# Substitutions in a minibinder against a TonB C-terminal domain

The target is a TonB C-terminal domain-containing protein from Nitrobacteraceae. The site combines exposed β-strands, neighbouring helices and loops, with both hydrophobic and charged side chains.

Target sequence: MLSAAPVRAEEFRAADQAPPSWGRFARLVKDRFEERVAADDAVANRFRAWVAGQSGKENGPPPSLVVRAWLNPDGTVEKVGFAALADAHATEDLRTILTRGNIGEAPPPDMLQPLNLRFSLNPGK

Starting minibinder, 67 residues: QSSGGLGHIEQAFSRLPNLSDEEVQAFANRLEKARKAGKRAEFEAAAKEALKKDPNAKQLIELYSFQ

Predicted structure:
Amino acid sequence: MLSAAPVRAEEFRAADQAPPSWGRFARLVKDRFEERVAADDAVANRFRAWVAGQSGKENGPPPSLVVRAWLNPDGTVEKVGFAALADAHATEDLRTILTRGNIGEAPPPDMLQPLNLRFSLNPGK
Amino acid sequence: QSSGGLGHIEQAFSRLPNLSDEEVQAFANRLEKARKAGKRAEFEAAAKEALKKDPNAKQLIELYSFQ
Repeated sequence: MLSAAPVRAEEFRAADQAPPSWGRFARLVKDRFEERVAADDAVANRFRAWVAGQSGKENGPPPSLVVRAWLNPDGTVEKVGFAALADAHATEDLRTILTRGNIGEAPPPDMLQPLNLRFSLNPGK
Repeated sequence: QSSGGLGHIEQAFSRLPNLSDEEVQAFANRLEKARKAGKRAEFEAAAKEALKKDPNAKQLIELYSFQ
């Protein structure tokens, strides 16, 4: 079979090549994740304390983290994928935080998943 | 209050079927470390390895590109 197309990243679309609805949804997911990390509950408080106390240290958070997020049609987060942090409790806490709750909107039905998000884990500002 | 939570975000819509979460983060760590140290040759070597494993890693590499 002769194809004019190279190995296609049909499983890939840059944000600037995506329908605006995909970008809007991604920003909504980002907002919800940030709200959950900032929430005043035991899990989120513990995670933020770990980031603040360990940033810049050899066992601290990486400067940035790639999170892969799968979203359900009902607006819940099916799962997230990211490499374990050096602290197992921080890893579990972050997984709990990011998979809890509803985004508040269904993902666009044609959106490629997972949504890949790069987060900067900011030490102390 | 401390601002030690999640920072800004960049996004891409891709599957990385040949990379595990650990591999994605390992390449990300190598790219970021090389970029911060100004070691372009090391950055390019890591990028090449990621692309060999998964051609879709192109956008992941872009997230960590030199600025």

All structures and binding outcomes here were computed, and none was measured. Each step altered the template, meaning the best design so far.

## Step 1: K58R

With K58R in the binder's third helix, the modelled interface improved, and this variant became the template. The starting design had no reliable docked position, whereas this one settled with R58 grazing target F12. Arginine's flat guanidinium group can lie against aromatic rings, but so light a contact hardly explains the gain.

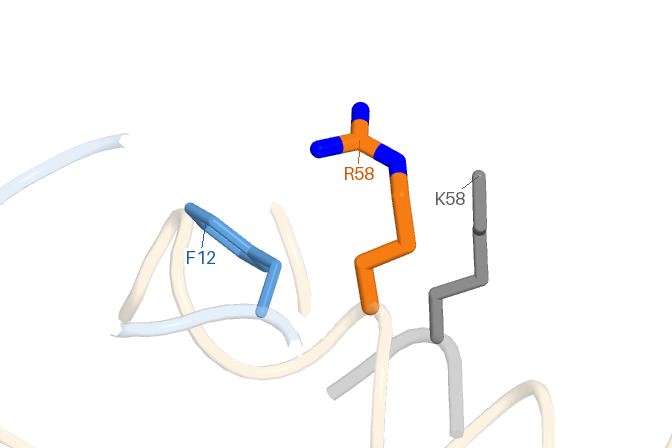
K58R near target F12, with the old side chain gray, the new one orange and target residues blue. Only one of the repeated predictions is pictured each time, with dashes for its possible hydrogen bonds; the text follows the consensus of the predictions, so the two can differ.

## Step 2: E10D

E10D, in the binder's long N-terminal loop, left the modelled interface essentially unchanged and was not kept. The shorter aspartate preserved the backbone hydrogen bond to target R118 but lost the salt bridge, apparently at little cost.

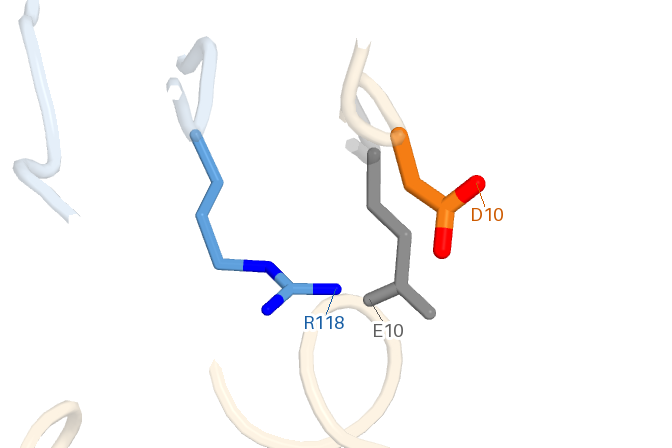
E10D beside target R118.

## Step 3: S2N

The S2N variant was expected to bind about as well as the template, which stayed. Near the binder's tip, serine had only brushed target G124 and K125, and asparagine found no lasting partner.

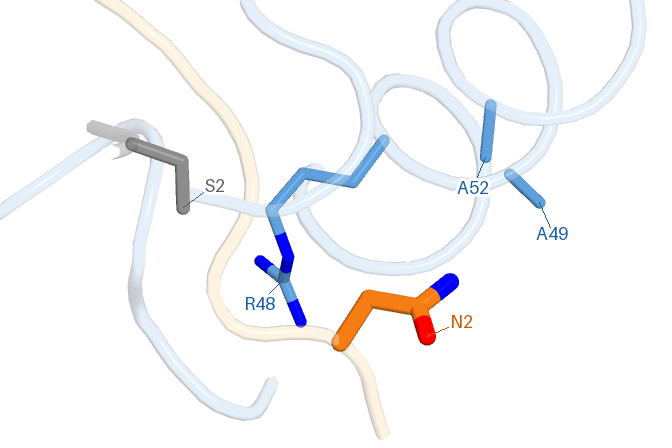
S2N with target R48, A49 and A52, the old binder laid onto the new pose.

## Step 4: P55V

After P55V, the modelled interface deteriorated and the binder could no longer be placed reliably. This loop proline had no persistent target contact, so contacts do not explain the loss. Its rigid ring may have organized the approach to the third helix.

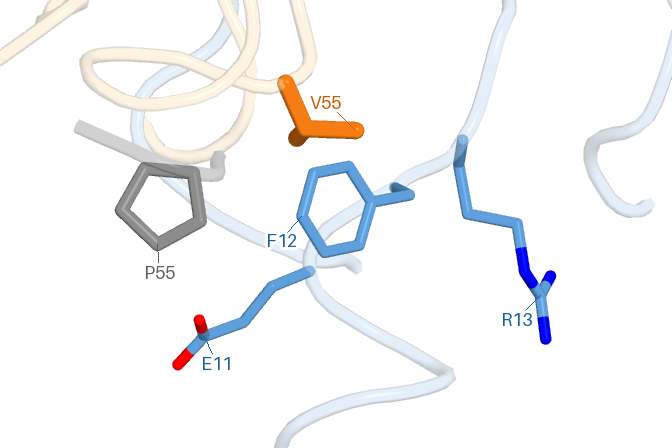
P55V with target E11, F12 and R13, the variant laid onto the earlier design's pose.

## Step 5: L6T, H8Q and D21F

Together, L6T, H8Q and D21F gave what was expected to be a much weaker binder, with no dependable pose. In the loop, L6 had rested against target F33, E34, V37 and F119, while H8 skimmed R118 and F119. D21, in the first helix, had formed a salt bridge with target R68 and a hydrogen bond to the F82 backbone. Phenylalanine can supply neither, but the blame could not be apportioned.

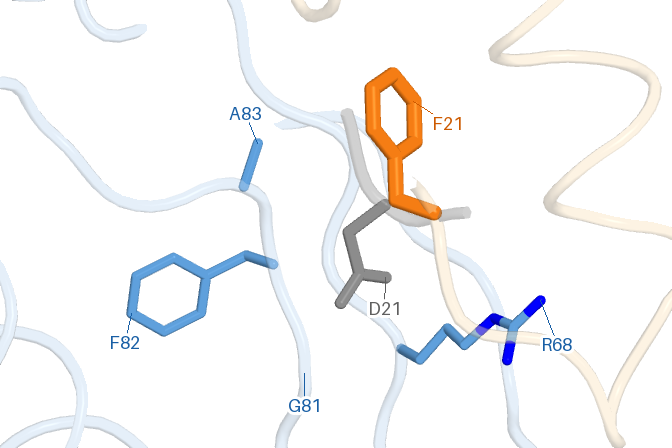
D21F with target R68, G81, F82 and A83.

## Step 6: S2N and Q25M

The modelled interface deteriorated under S2N and Q25M, and the docking became uncertain. Since S2N alone had been neutral, Q25M was the likely cause. From the first helix, Q25 had hydrogen-bonded to the backbone of target S64 and V66 while nestling against L65 and A83. Methionine offers similar length without the amide.

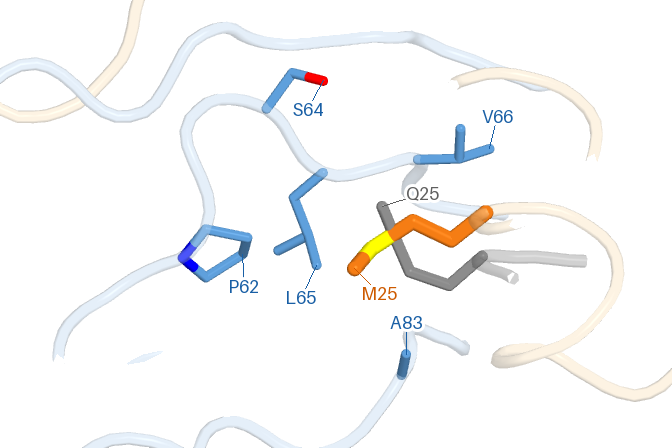
Q25M with target P62, S64, L65, V66 and A83.

## Step 7: E10D and A12S

Pairing E10D with A12S improved the modelled interface, and both entered the template. Loop residue 12 already bonded to target N116 through its backbone; serine added a side-chain hydrogen bond to it and contact with target F12. D10 now formed the salt bridge to target R118. E10D alone had changed little, suggesting that the serine helped, alone or with the aspartate.

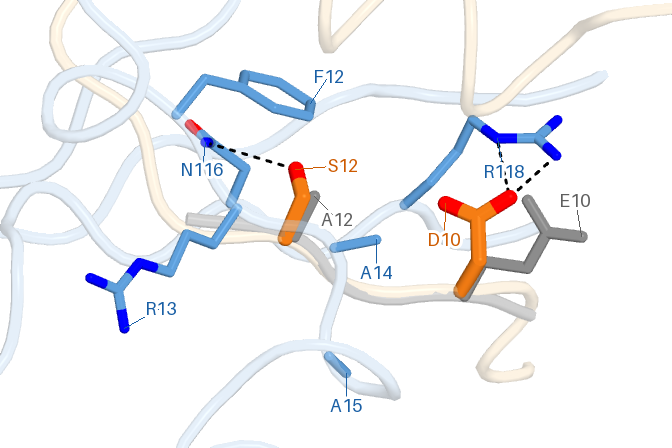
A12S and E10D with target F12, R13, A14, A15, N116 and R118.

## Step 8: S14A, V24I and Q59G

The variant carrying S14A, V24I and Q59G was expected to be a much stronger binder and became the template. In the loop, A14 stayed against target F12, bonded to N116 through its backbone instead of a hydroxyl, and gave up a backbone bond to P114. In the first helix, the larger I24 reached target R68 as well as V66. In the third, G59 surrendered hydrogen bonds to the backbone of target F12 and R13, while binder E62 gained one to target A15. The binder may have seated better, but no single substitution could be credited.

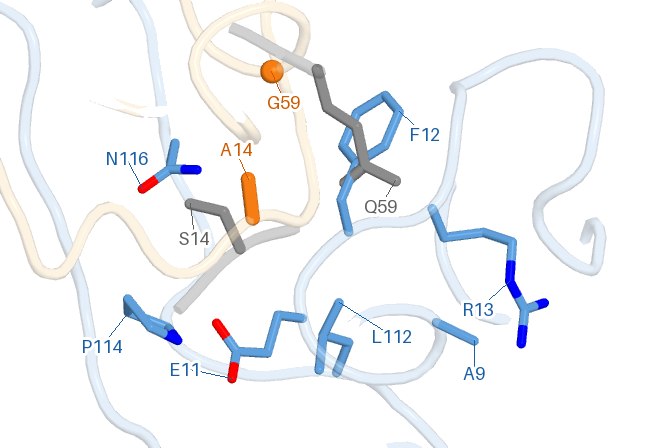
S14A and Q59G with target A9, E11, F12, R13, L112, P114 and N116.

## Step 9: A14S and R35H

A14S with R35H made the modelled interface deteriorate sharply. Serine kept the backbone bond to target N116 but lost contact with F12. Histidine, in the first helix, removed a positive charge near target R118, which might have been expected to help, yet made no stable contact. Either substitution could have been responsible.

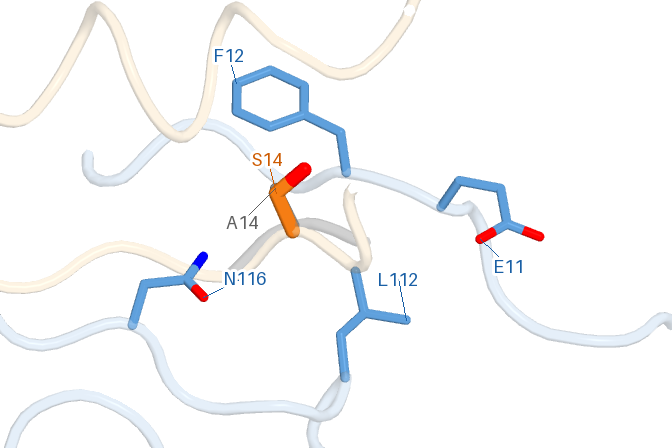
A14S with target E11, F12, L112 and N116.

## Step 10: H8K

H8K made no appreciable difference to the modelled interface and was set aside. Histidine had just reached target R118, whereas lysine had no regular partner. Binder D10 lost its salt bridge to that arginine, perhaps offset by new backbone bonds from binder G7 and I9.

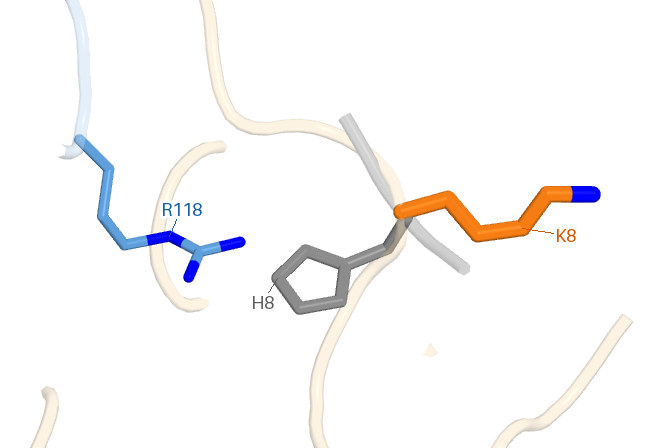
H8K near target R118.

## Step 11: H8W

H8W, at the same position, was expected to yield a far weaker binder. Tryptophan only skimmed target E34, R118, F119 and S120, and binder E22 lost contact with target A83. The D10 salt bridge vanished too, but that had been tolerated with lysine. The bulky ring may have shifted the loop without finding a pocket.

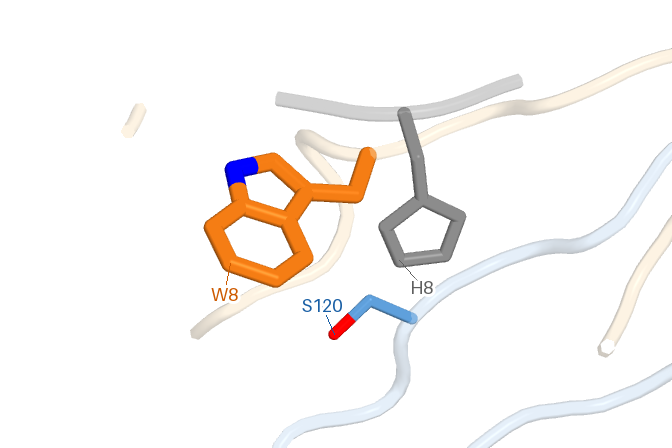
H8W near target S120, the old binder laid onto the new pose.

## Step 12: Q11F, F13D and R15F

The loop substitutions Q11F, F13D and R15F caused the modelled interface to deteriorate greatly. F13 had sat among target A18, W22, A26, M111, L112 and L115; aspartate reached only W22 and L112 and lost the backbone bond to target R13. Binder F11 gained hydrophobic contacts, while F15 met target P114 but lost arginine's backbone bond to target E11. A charge in the hydrophobic pocket was a plausible cause, though it was not tested alone.

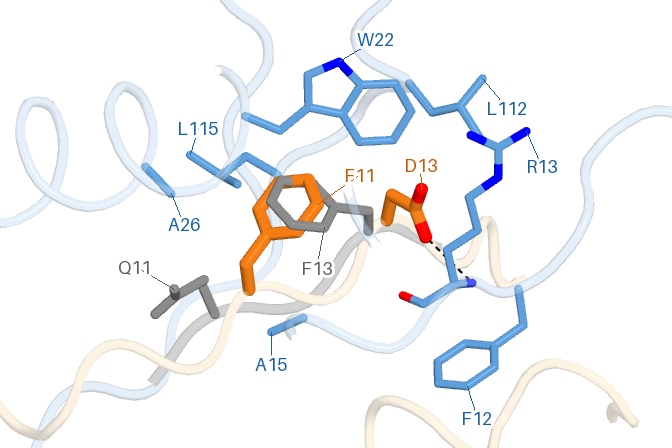
F13D and Q11F with target F12, R13, A15, W22, A26, L112 and L115.

## Step 13: Q25I

Q25I produced an expected much weaker binder that lacked a credible pose. Like methionine, isoleucine cannot make glutamine's hydrogen bonds to the backbone of target S64 and V66, strengthening the inference that the amide mattered.

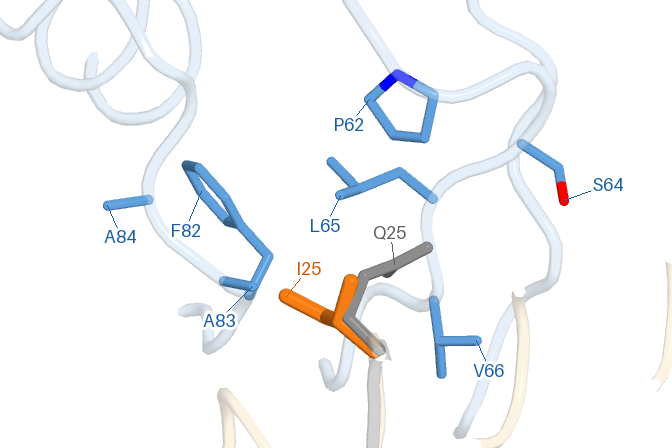
Q25I with target P62, S64, L65, V66, F82, A83 and A84, the variant laid onto the earlier design's pose.

## Step 14: A14L

With A14L, the modelled interface deteriorated markedly. Leucine lost alanine's contact with target F12 and its backbone bond to N116, which it now merely grazed. Binder F13 and R15 also lost their backbone bonds to target R13 and E11, as though the larger side chain had pried the loop away.

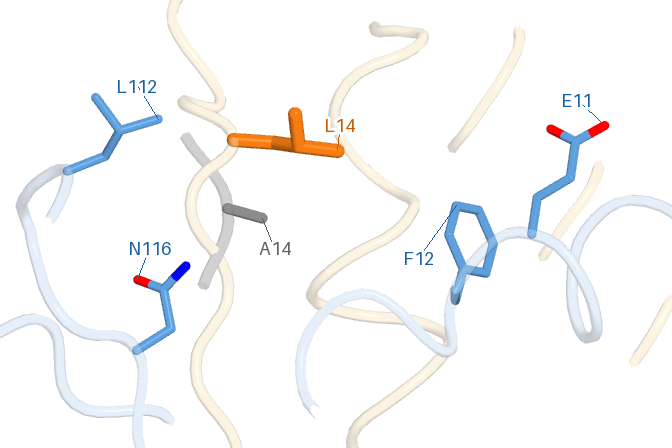
A14L with target E11, F12, L112 and N116.

## Step 15: S12T and L19T

A far weaker binder was expected from S12T and L19T together. T12 retained the backbone bonds to target N116 but lost the side-chain bond, perhaps because its extra methyl turned the hydroxyl aside. Loop residue 19 lightly touched target R68 before and after, although leucine may also have supported the binder's fold.

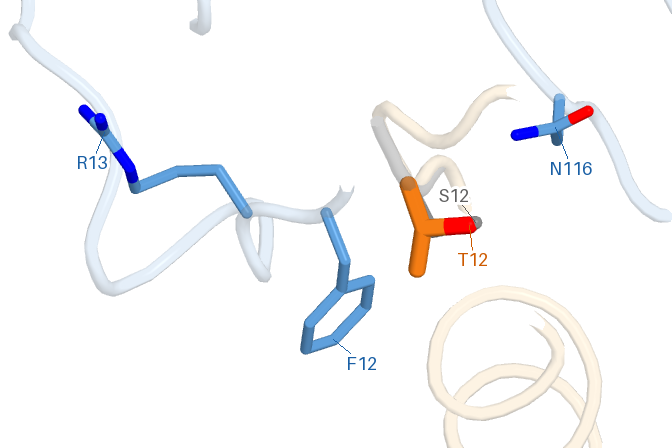
S12T with target F12, R13 and N116.

## Step 16: Q11F and R58Q

Under Q11F and R58Q, the modelled interface held level, and neither was adopted. F11 added target G23 to the existing contact with A26, and Q58 lay against target F12 as arginine had. This tolerance pointed to F13D or R15F as the trouble in step 12.

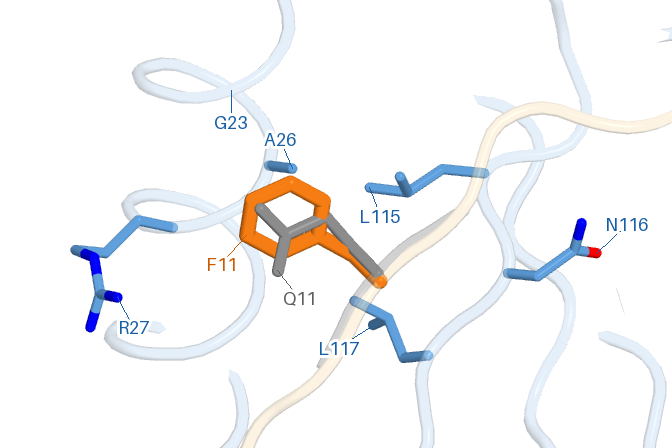
Q11F with target G23, A26, R27, L115, N116 and L117.

## Step 17: Q11E

Q11E was expected to be neither a stronger nor a weaker binder, so the template stood. Glutamate touched target R27 and L117 in addition to A26, and binder E32 gained a salt bridge to target R118, without net benefit.

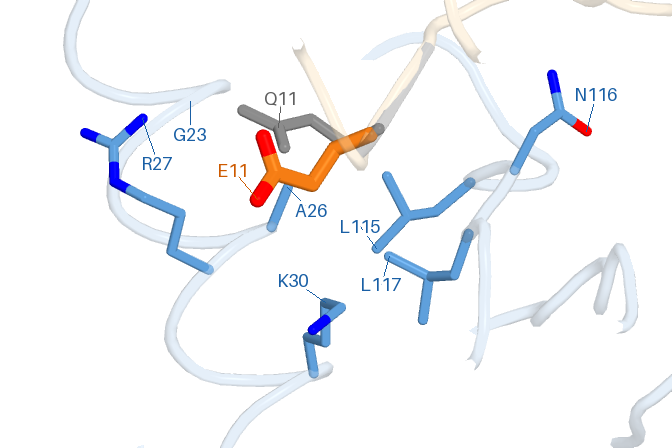
Q11E with target G23, A26, R27, K30, L115, N116 and L117.

## The resulting design

The best design came from step 8 and carried E10D, A12S, S14A, V24I, K58R and Q59G. Its interface was confidently modelled, and it was expected to bind much more strongly than the starting design.

Final sequence: QSSGGLGHIDQSFARLPNLSDEEIQAFANRLEKARKAGKRAEFEAAAKEALKKDPNARGLIELYSFQ

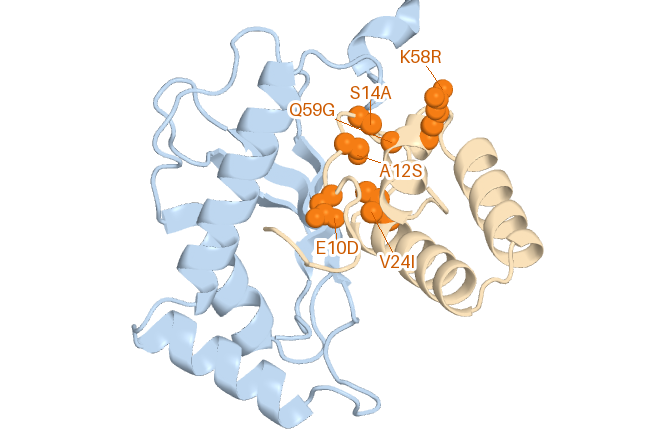
The final complex, with the target pale blue, the binder pale orange and side chains that differ from the start as orange spheres.

## What the target wants

The predictions favored a binder loop whose backbone paired with target N116 and R118 on one side and target E11 and R13 on the other. Along it, they favored an acid at 10 near target K30 and R118, serine at 12 for target N116, phenylalanine at 13 in the pocket around target W22, and a small alanine at 14 against target F12.

On the first helix, the preferred design had aspartate at 21 facing target R68, isoleucine at 24 against target V66, and a glutamine at 25 bonding to the target's strand backbone. From the third helix, R58 met target F12, while L63 and Y64 covered target V66 and R118, though these last two were never varied.

Binder positions 2 and 11 appeared tolerant. The predictions argued against tryptophan at 8, leucine at 14, hydrophobic replacements at 25, valine for the proline at 55 and, less certainly, a charge at 13.